The target is a Gcp-like domain-containing protein from Elusimicrobiota.

Target sequence: MKILAVETSGRTFSAALNEDGRHAASFYYDCGRIHSEMIIPSVEKLLRDTGNVFQNIDKFAVSTGPGSFTGIRIGMTAIKTFAQILNKPVAAVDTLSILEKSFVEIKGIKTVPAIDALRCEVYVKDGKKIVIKNIASFIKDLKKYKNKVLVIGDAAISYKEKLSEGLGRYSVSLPYIMHMPKAQILAAMAYHSAKSMNYTKIKPLYIRRSWAEETGRK

Starting minibinder sequence: MKKFEFFKILLEDLKEVLEFLMRVGGPNVKFDLSDFEDDYEAGEDDKEIAKKFFKKVKKHGGEISLKELVELVEEFLEKIEEEEEEEEEE

This is the structural model for those sequences.
């Protein structure tokens, strides 16, 4: 089973090929400006370097967000287009789940995925739902664990000072790159556990409704 | 932010994807983009031009070739560029 994943929901771009559960190849770019120009060159190189052609792909995987409004749509459009042309299923996974799956459980540390929603807000999980919380309310909730807390995702970068001040010695930090969702994790989730569906059923998570809300303009 | 900026970005992305698909599958392969309309809307300005674009896509009923779809994308990118130039001159 050959799975092609594209992850474009955050500040970075990644793409990965998984072959029968093995991480065959991946790309990661922190270039910040042209996600669309990275997708096709990365896909072509992944195929070439692994000895594959596009027609060999059995399943696609894509992140649905939350995150960058434009980035999510770019990646999703590409993956849905690929899936239609080959008539192959897609695994659609939210960004918080990808971040959460990136980490094994660490004894004595509560790992919490969170994505910057701008304006002192974060996307977080509430059970199976994804909601927006003010950073102060989020910190108040984290204090209820009474344990060391590792916030994973770009919320930990954007609100580093607020988190450090609010949690004090209970705050655990990671290097910058560890906060970025990865297509290789998404591809592994698509192989092992993520439900496959027809591309027509895949929608971005519309927690913020418009480009204006993402850019802070009306 | 320029009028239609989001829609323009998505059309440029779509063009790259379609050109790739033409290289691997050929220009006459059929593609149905009609169910993607919601993915191309960001605001009121984008919604209007996206509706016009998808109205043309839907006329083909899923029978548009990759080549024809690239041509339609190029047509709309040109319209956006022309409209942006007119607004800057005002």
């Amino acid at each position: 089973m050959k799975i092609l994943a594209v992850e474009t929901s955050g500040r970075t771009f990644s793409a990965a090929l998984n072959e029968d559960g093995r991480h065959a190849a991946s790309f990661y770019y922190d270039c910040g400006r042209i996600h669309s120009e990275m997708i096709i060159p990365s896909v072509e190189k992944l195929l070439r370097d692994t000895g594959n052609v596009f027609q060999n792909i059995d399943k696609f995987a894509v992140s649905t967000g939350p995150g960058s409004f434009t980035g999510i749509r770019i990646g999703m459009t590409a993956i849905k287009t690929f899936a239609q042309i080959l008539n192959k299923p897609v695994a659609a996974v939210d960004t918080l789940s990808i971040l959460e799956k990136s980490f094994v459980e660490i004894k004595g540390i509560k790992t919490v995925p969170a994505i910057d929603a701008l304006r002192c807000e974060v996307y977080v999980k509430d059970g199976k739902k994804i909601v927006i919380k003010n950073i102060a309310s989020f910190i108040k909730d984290l204090k209820k664990y009474k344990n060391k807390v590792l916030v994973i995702g770009d919320a930990a970068i954007s609100y580093k000072e607020k988190l450090s001040e609010g949690l004090g010695r209970y705050s655990v930090s990671l290097p910058y790159i560890m906060h970025m969702p990865k297509a290789q994790i998404l591809a592994a989730m698509a192989y092992h556990s993520a439900k496959s569906m027809n591309y027509t059923k895949i929608k971005p998570l519309y927690i913020r409704r418009s480009w204006a809300e993402e850019t802070g303009r009306k | 932010m320029k009028k239609f900026e989001f829609f323009k970005i998505l059309l440029e992305d779509l063009k790259e994807v379609l050109e790739f698909l033409m290289r691997v599958g050929g220009p006459n392969v059929k593609f149905d983009l009609s169910d993607f309309e919601d993915d191309y809307e960001a605001g009121e300005d984008d919604k209007e031009i996206a509706k016009k674009f998808f109205k043309k896509v839907k006329k083909h009923g899923g029978e548009i070739s990759l080549k024809e779809l690239v041509e339609l994308v190029e047509e709309f990118l040109e319209k956006i560029e022309e409209e942006e130039e007119e607004e800057e001159e005002e």

All structures and binding effects described here are computational predictions, and none has been measured.

## Design 1: V17Y and D38L

Combining V17Y in binder helix 1 with D38L in helix 2 greatly reduces predicted binding, so the starting design remains the parent sequence. Binder V17 sits among target I40, A78, T81 and F82, while binder D38 forms a salt bridge with target K203. The variant cannot be placed reliably on the target. Tyrosine may crowd the valine site and leucine cannot pair with lysine, but this design does not separate the effects.

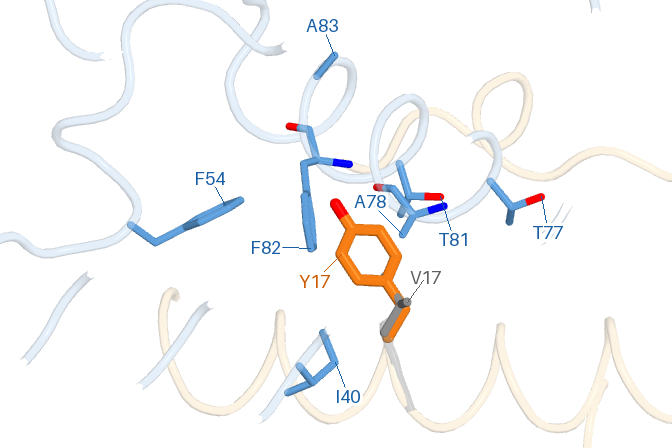
V17Y overlaid on the parent pose near target I40, A78, T81 and F82, with the old side chain gray, the new one orange and target residues blue. These views use one predicted model apiece and draw its polar contacts as dashes; the text counts only contacts that most of the models share.

## Design 2: D32E

The binder loop substitution D32E leaves predicted binding essentially unchanged and is not retained. Either residue hydrogen-bonds to target Q84 through its backbone, which may explain why a longer side chain of the same charge is tolerated. Elsewhere, binder L21 gains contact with target T81, and binder A42 loses contact with target F69.

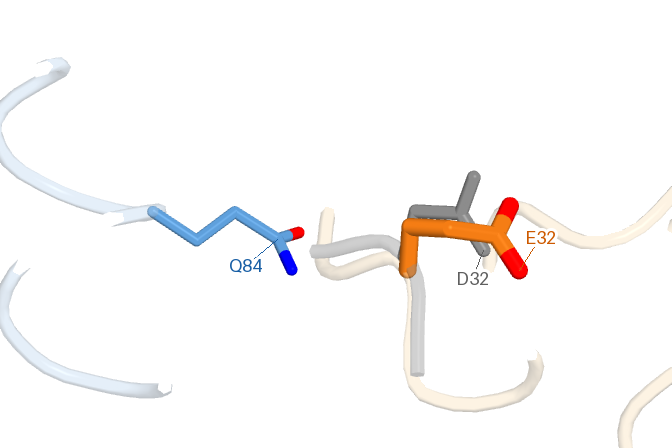
D32E beside target Q84.

## Design 3: L10Q and R23A

With L10Q and R23A, both in binder helix 1, predicted affinity falls sharply, and the pair is discarded. In the parent sequence, L10 rests against target R73 and R23 forms a salt bridge with target E44. No dependable binding mode emerges for the variant. Glutamine may be a poorer partner for the aliphatic part of target R73, and alanine removes the charge needed for the bridge; either could contribute.

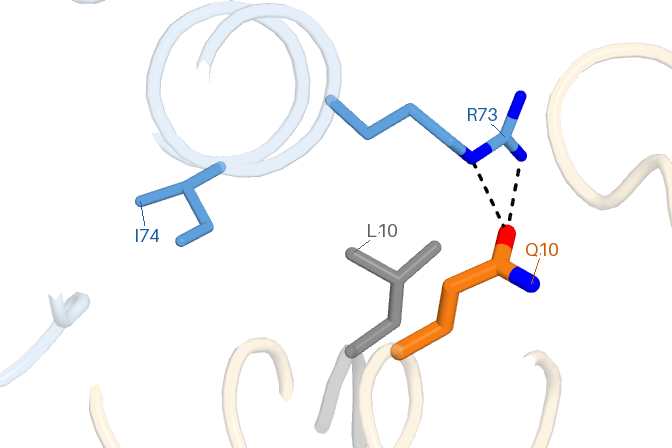
L10Q with target R73 and I74.

## Design 4: M1W and A42N

The binder loop substitutions M1W and A42N are predicted to impair binding, and neither is kept. Binder M1 lies against target W211, whereas tryptophan finds no stable contact. Binder A42 contacts target F69, whereas asparagine only grazes target F69 and R73. Weaker nonpolar contact at either site could explain the decline.

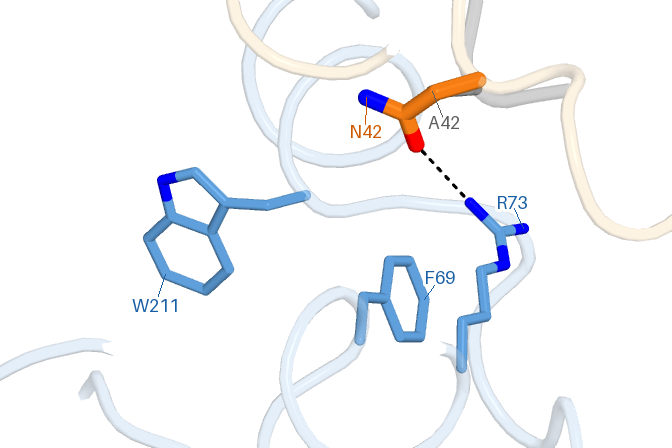
A42N near target F69, R73 and W211.

## Design 5: F20L and F36T

Introducing F20L in binder helix 1 and F36T in helix 2 causes a large fall in predicted affinity, and the parent sequence stands. Binder F20 spans target I40, E44, F54 and F82, and binder F36 lies against target K80 and Y199. The variant's position on the target is uncertain. Both replacements are smaller and nonaromatic, so lost packing surface is a plausible cause.

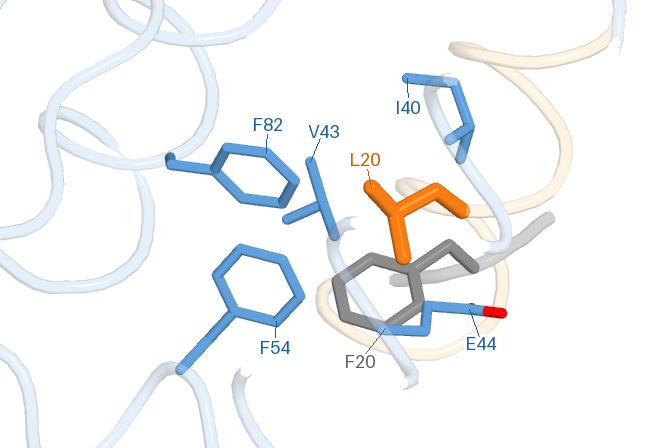
F20L among target I40, V43, E44, F54 and F82.

## Design 6: D38L

On its own, D38L in binder helix 2 is predicted to impair binding severely and is not adopted. Leucine removes the carboxylate that pairs with target K203, and no reliable complex is obtained, suggesting that this salt bridge matters. D38L would therefore suffice to explain design 1, leaving the effect of V17Y unknown.

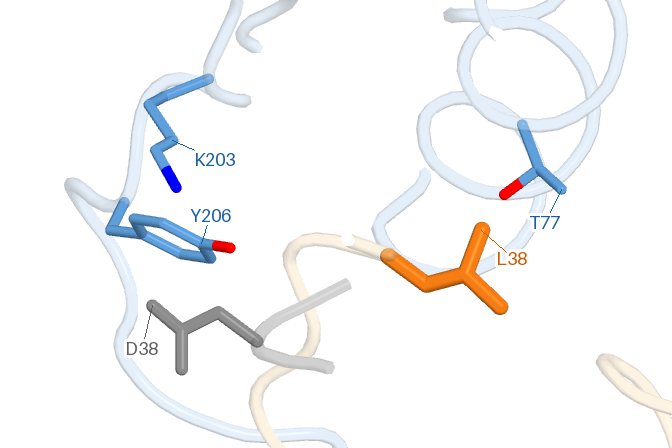
D38L overlaid on the parent pose, with target T77, K203 and Y206.

## Design 7: F31A

After the binder loop substitution F31A, predicted binding is greatly reduced, so phenylalanine stays. Its ring covers T81, Q84 and I85 on a target helix, a surface that a methyl group is unlikely to span. The variant has no well-defined placement, consistent with the ring anchoring this loop.

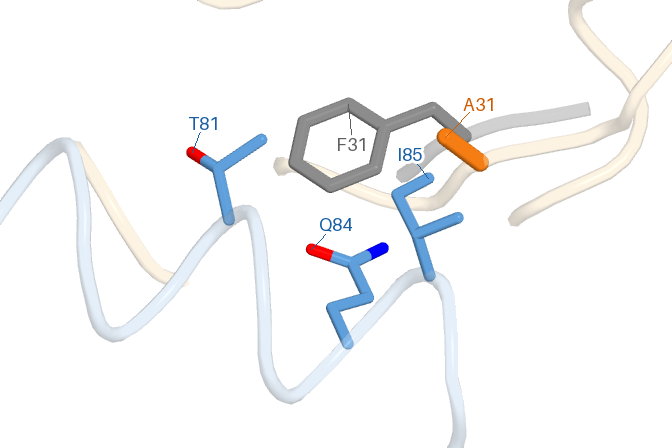
F31A against target T81, Q84 and I85.

## Design 8: F36H

F36H, in binder helix 2, is predicted to improve binding greatly, and this design becomes the parent sequence. Phenylalanine contacts target K80 and Y199. Histidine keeps the target K80 contact, meets target T81 instead of Y199, and hydrogen-bonds to target Q84. A ring with polar nitrogens appears to suit these polar neighbours by combining packing with hydrogen bonding.

Changes elsewhere may also help. Binder I9 and L66 gain contacts with target I74 and I85, respectively, and binder D13 gains a hydrogen bond to target T77, although binder V17 loses contact with target I40.

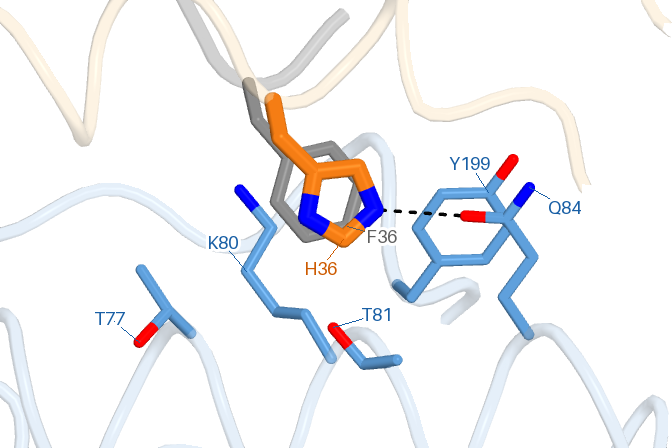
F36H with target T77, K80, T81, Q84 and Y199.

## Design 9: F20W and R23Y

When F20W and R23Y are added to binder helix 1, predicted affinity falls, and both are dropped. Tryptophan retains the partners of binder F20 and also reaches target V43 and L47. Tyrosine, however, merely brushes target E44, with which arginine forms a salt bridge. Binder V24 also loses its contact with target F54 and its backbone hydrogen bond to target Q55. These losses may outweigh the larger ring's extra reach.

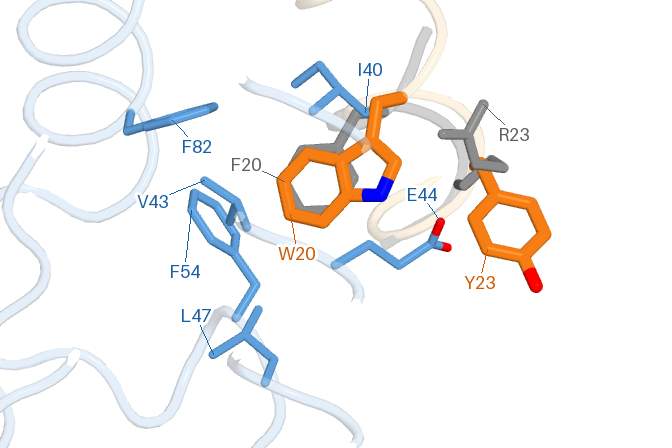
F20W and R23Y with target I40, V43, E44, L47, F54 and F82.

## Design 10: L10R and D35T

L10R in binder helix 1 and D35T in helix 2 together reduce predicted binding sharply and are not carried forward. Like leucine, the new arginine lies against target R73, and it adds hydrogen bonds to that residue's backbone and to target T77. Threonine preserves the aspartate's contact with target T200 but not its hydrogen bond to target Y199.

Binder D13 switches its hydrogen bond from target T77 to S36, and binder I9 and Y40 lose contact with target I74 and T77, respectively. A positive charge beside target R73, these rearrangements or the missing bond to target Y199 could each be costly.

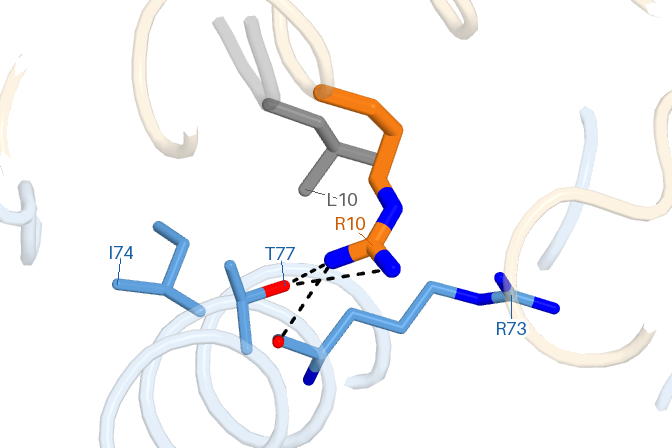
L10R beside target R73, I74 and T77.

## Design 11: D32S

D32S in the binder loop is predicted to impair binding, leaving the parent sequence in place. The backbone hydrogen bond to target Q84 persists, so the local contact does not explain the result. The effect may be indirect: binder D13 loses its hydrogen bond to target T77 and binder L66 separates from target I85, although binder E5 and I9 gain contact with target W211.

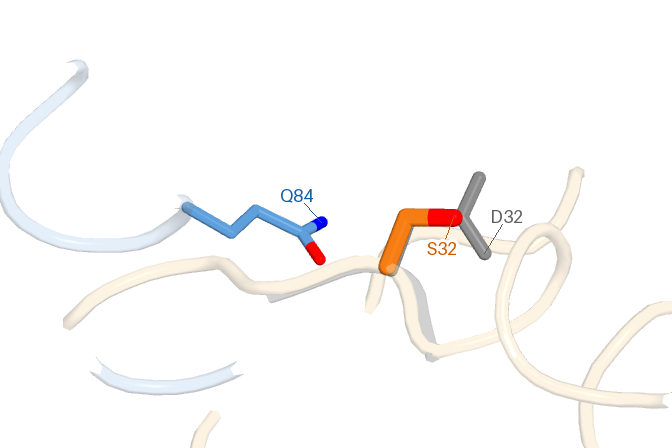
D32S next to target Q84.

## Design 12: I9F and F31L

Pairing I9F in binder helix 1 with the loop substitution F31L lowers predicted affinity steeply, and neither is retained. Binder I9 fits against target T70 and I74, whereas phenylalanine only skims T70, perhaps because the ring is too bulky. Leucine at binder position 31 still meets target T81, Q84 and I85, but binder D35 loses its hydrogen bond to target Y199. The decline cannot be assigned to either substitution alone.

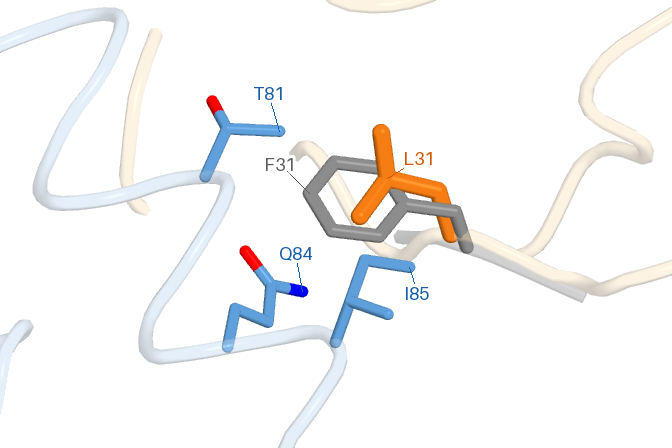
F31L against target T81, Q84 and I85.

## Design 13: F31L and Y40R

With F31L in the binder loop and Y40R in helix 2, predicted binding is strongly reduced, and the design is set aside. Binder F31 covers target T81, Q84 and I85, and binder Y40 leans on target T77. The modelled complex is too uncertain to assign new contacts. Each substitution removes an aromatic ring, and F31L, shared with design 12, is a possible common cause that has not been isolated.

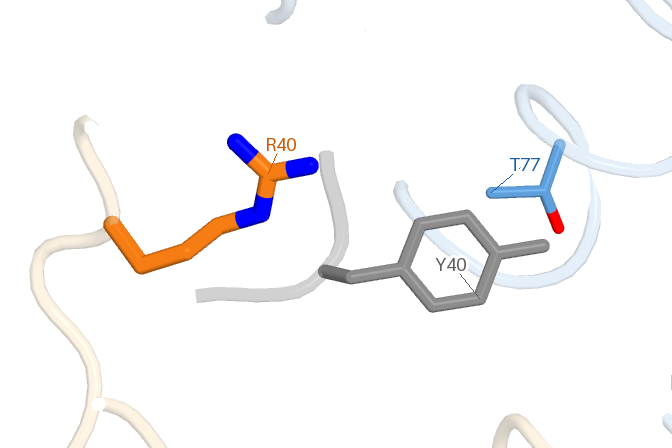
Y40R overlaid on the parent pose beside target T77.

## Design 14: F20V and V24A

Shortening binder helix 1 side chains through F20V and V24A makes predicted affinity fall substantially, so the parent sequence is kept. Valine at position 20 still touches target I40, E44 and F54 but no longer reaches F82. Alanine at position 24 keeps the backbone hydrogen bond to target Q55 but loses target F54.

Binder L21 also loses target F54, and the links from binder D13 to target T77 and binder D38 to target K203 disappear. New contacts from binder E16 and V17 to target I40 apparently do not compensate. Thinner coverage of the target's phenylalanines probably contributes.

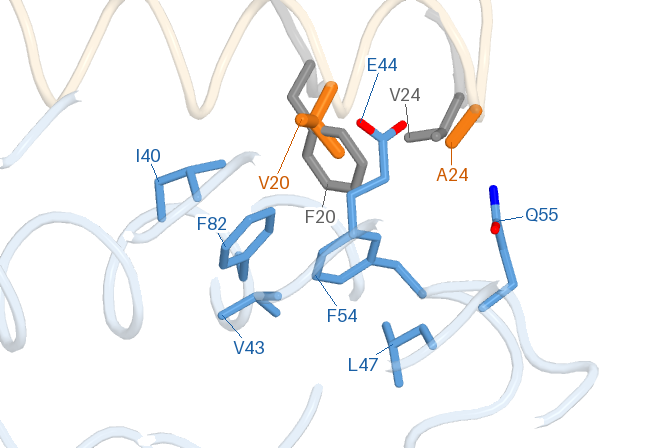
F20V and V24A near target I40, E44, F54, Q55 and F82.

## Design 15: V17S

V17S in binder helix 1 is predicted to impair binding greatly and is rejected. Valine nestles against target A78, T81 and F82, whereas serine makes no persistent contact, probably being too small and polar for this site. Binder L21 and H36 lose contact with target F82 and T81, respectively, and the salt bridge from binder D38 to target K203 breaks. Binder E16 also approaches the similarly charged target E37.

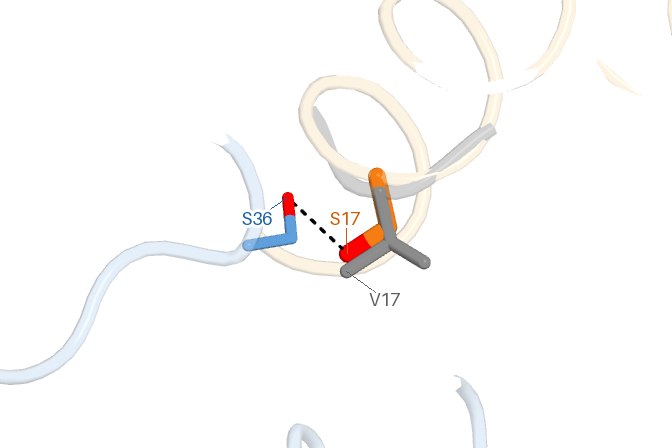
V17S with the parent binder overlaid on the variant's pose, showing target S36.

## Design 16: D32L

The binder loop substitution D32L produces a large drop in predicted affinity and is not kept. Aspartate bonds to target Q84 through its backbone, which leucine could in principle also do, yet no convincing bound arrangement is found. With glutamate tolerated earlier and both serine and leucine unfavorable, an acidic side chain may support the loop's shape or electrostatics.

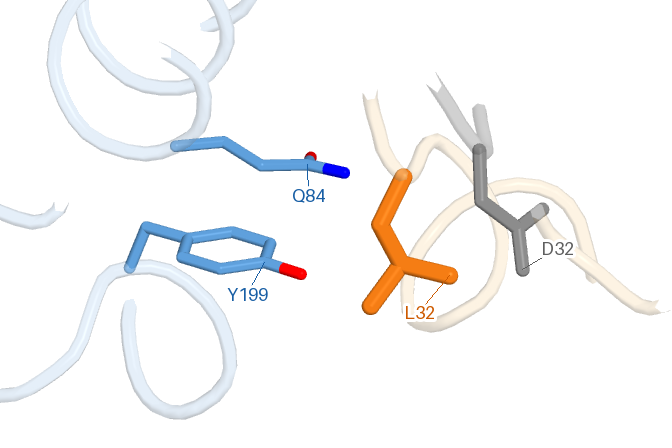
D32L overlaid on the parent pose, with target Q84 and Y199.

## Design 17: D13N and E16R

With D13N and E16R in binder helix 1, predicted affinity rises, and both enter the parent sequence. Asparagine preserves the aspartate's contacts with target S36 and I74 and its hydrogen bond to target T77. It adds a hydrogen bond to the backbone of target I74, plausibly because its amide can act as a donor. Binder E16 makes only marginal contact with target S36, E37 and I40, whereas arginine lies along target E37 and forms a salt bridge with it, replacing possible repulsion with attraction. The individual contributions are unresolved.

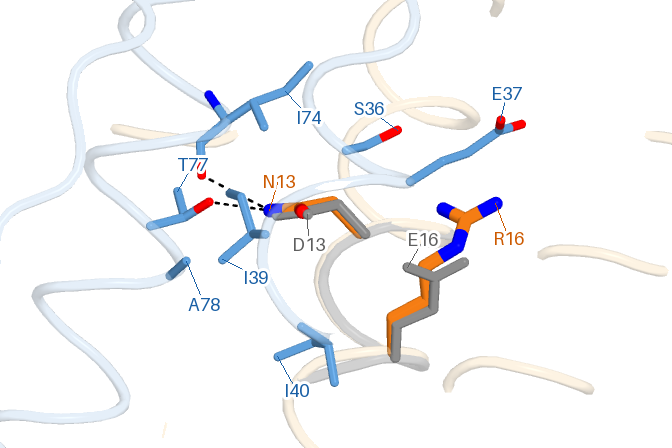
D13N and E16R with target S36, E37, I40, I74 and T77.

## Final sequence and interface preferences

Design 17, carrying D13N, E16R and F36H, is the best overall, with much better predicted binding than the starting design and a confidently modelled interface.

Final sequence: MKKFEFFKILLENLKRVLEFLMRVGGPNVKFDLSDHEDDYEAGEDDKEIAKKFFKKVKKHGGEISLKELVELVEEFLEKIEEEEEEEEEE

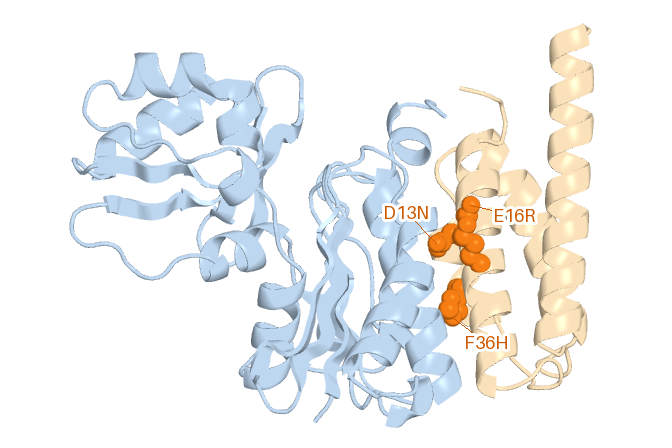
The whole final complex, with the target pale blue, the binder pale orange and side chains that differ from the start as orange spheres.

The predictions favor a closely fitted nonpolar face on binder helix 1. Binder F6, I9 and L10 cover target F69, T70, R73 and I74, while binder V17, F20, L21 and V24 cover the patch around target F54 and F82. Valine is favored at binder position 17, and phenylalanine at loop position 31 and probably at position 20.

Around this core, the predictions favor matched polar groups, most clearly a hydrogen-bonding histidine ring at binder position 36, and also an amide at 13 together with arginine at 16. Binder R16 and R23 complement target E37 and E44, while binder D38 and D39 complement target K203 and K80. An acidic residue is preferred at binder position 32.

The predictions disfavor shrinking the core side chains, making them polar or removing the charge at binder position 38. Added bulk or hydrogen bonds are also disfavored in designs that give up existing contacts.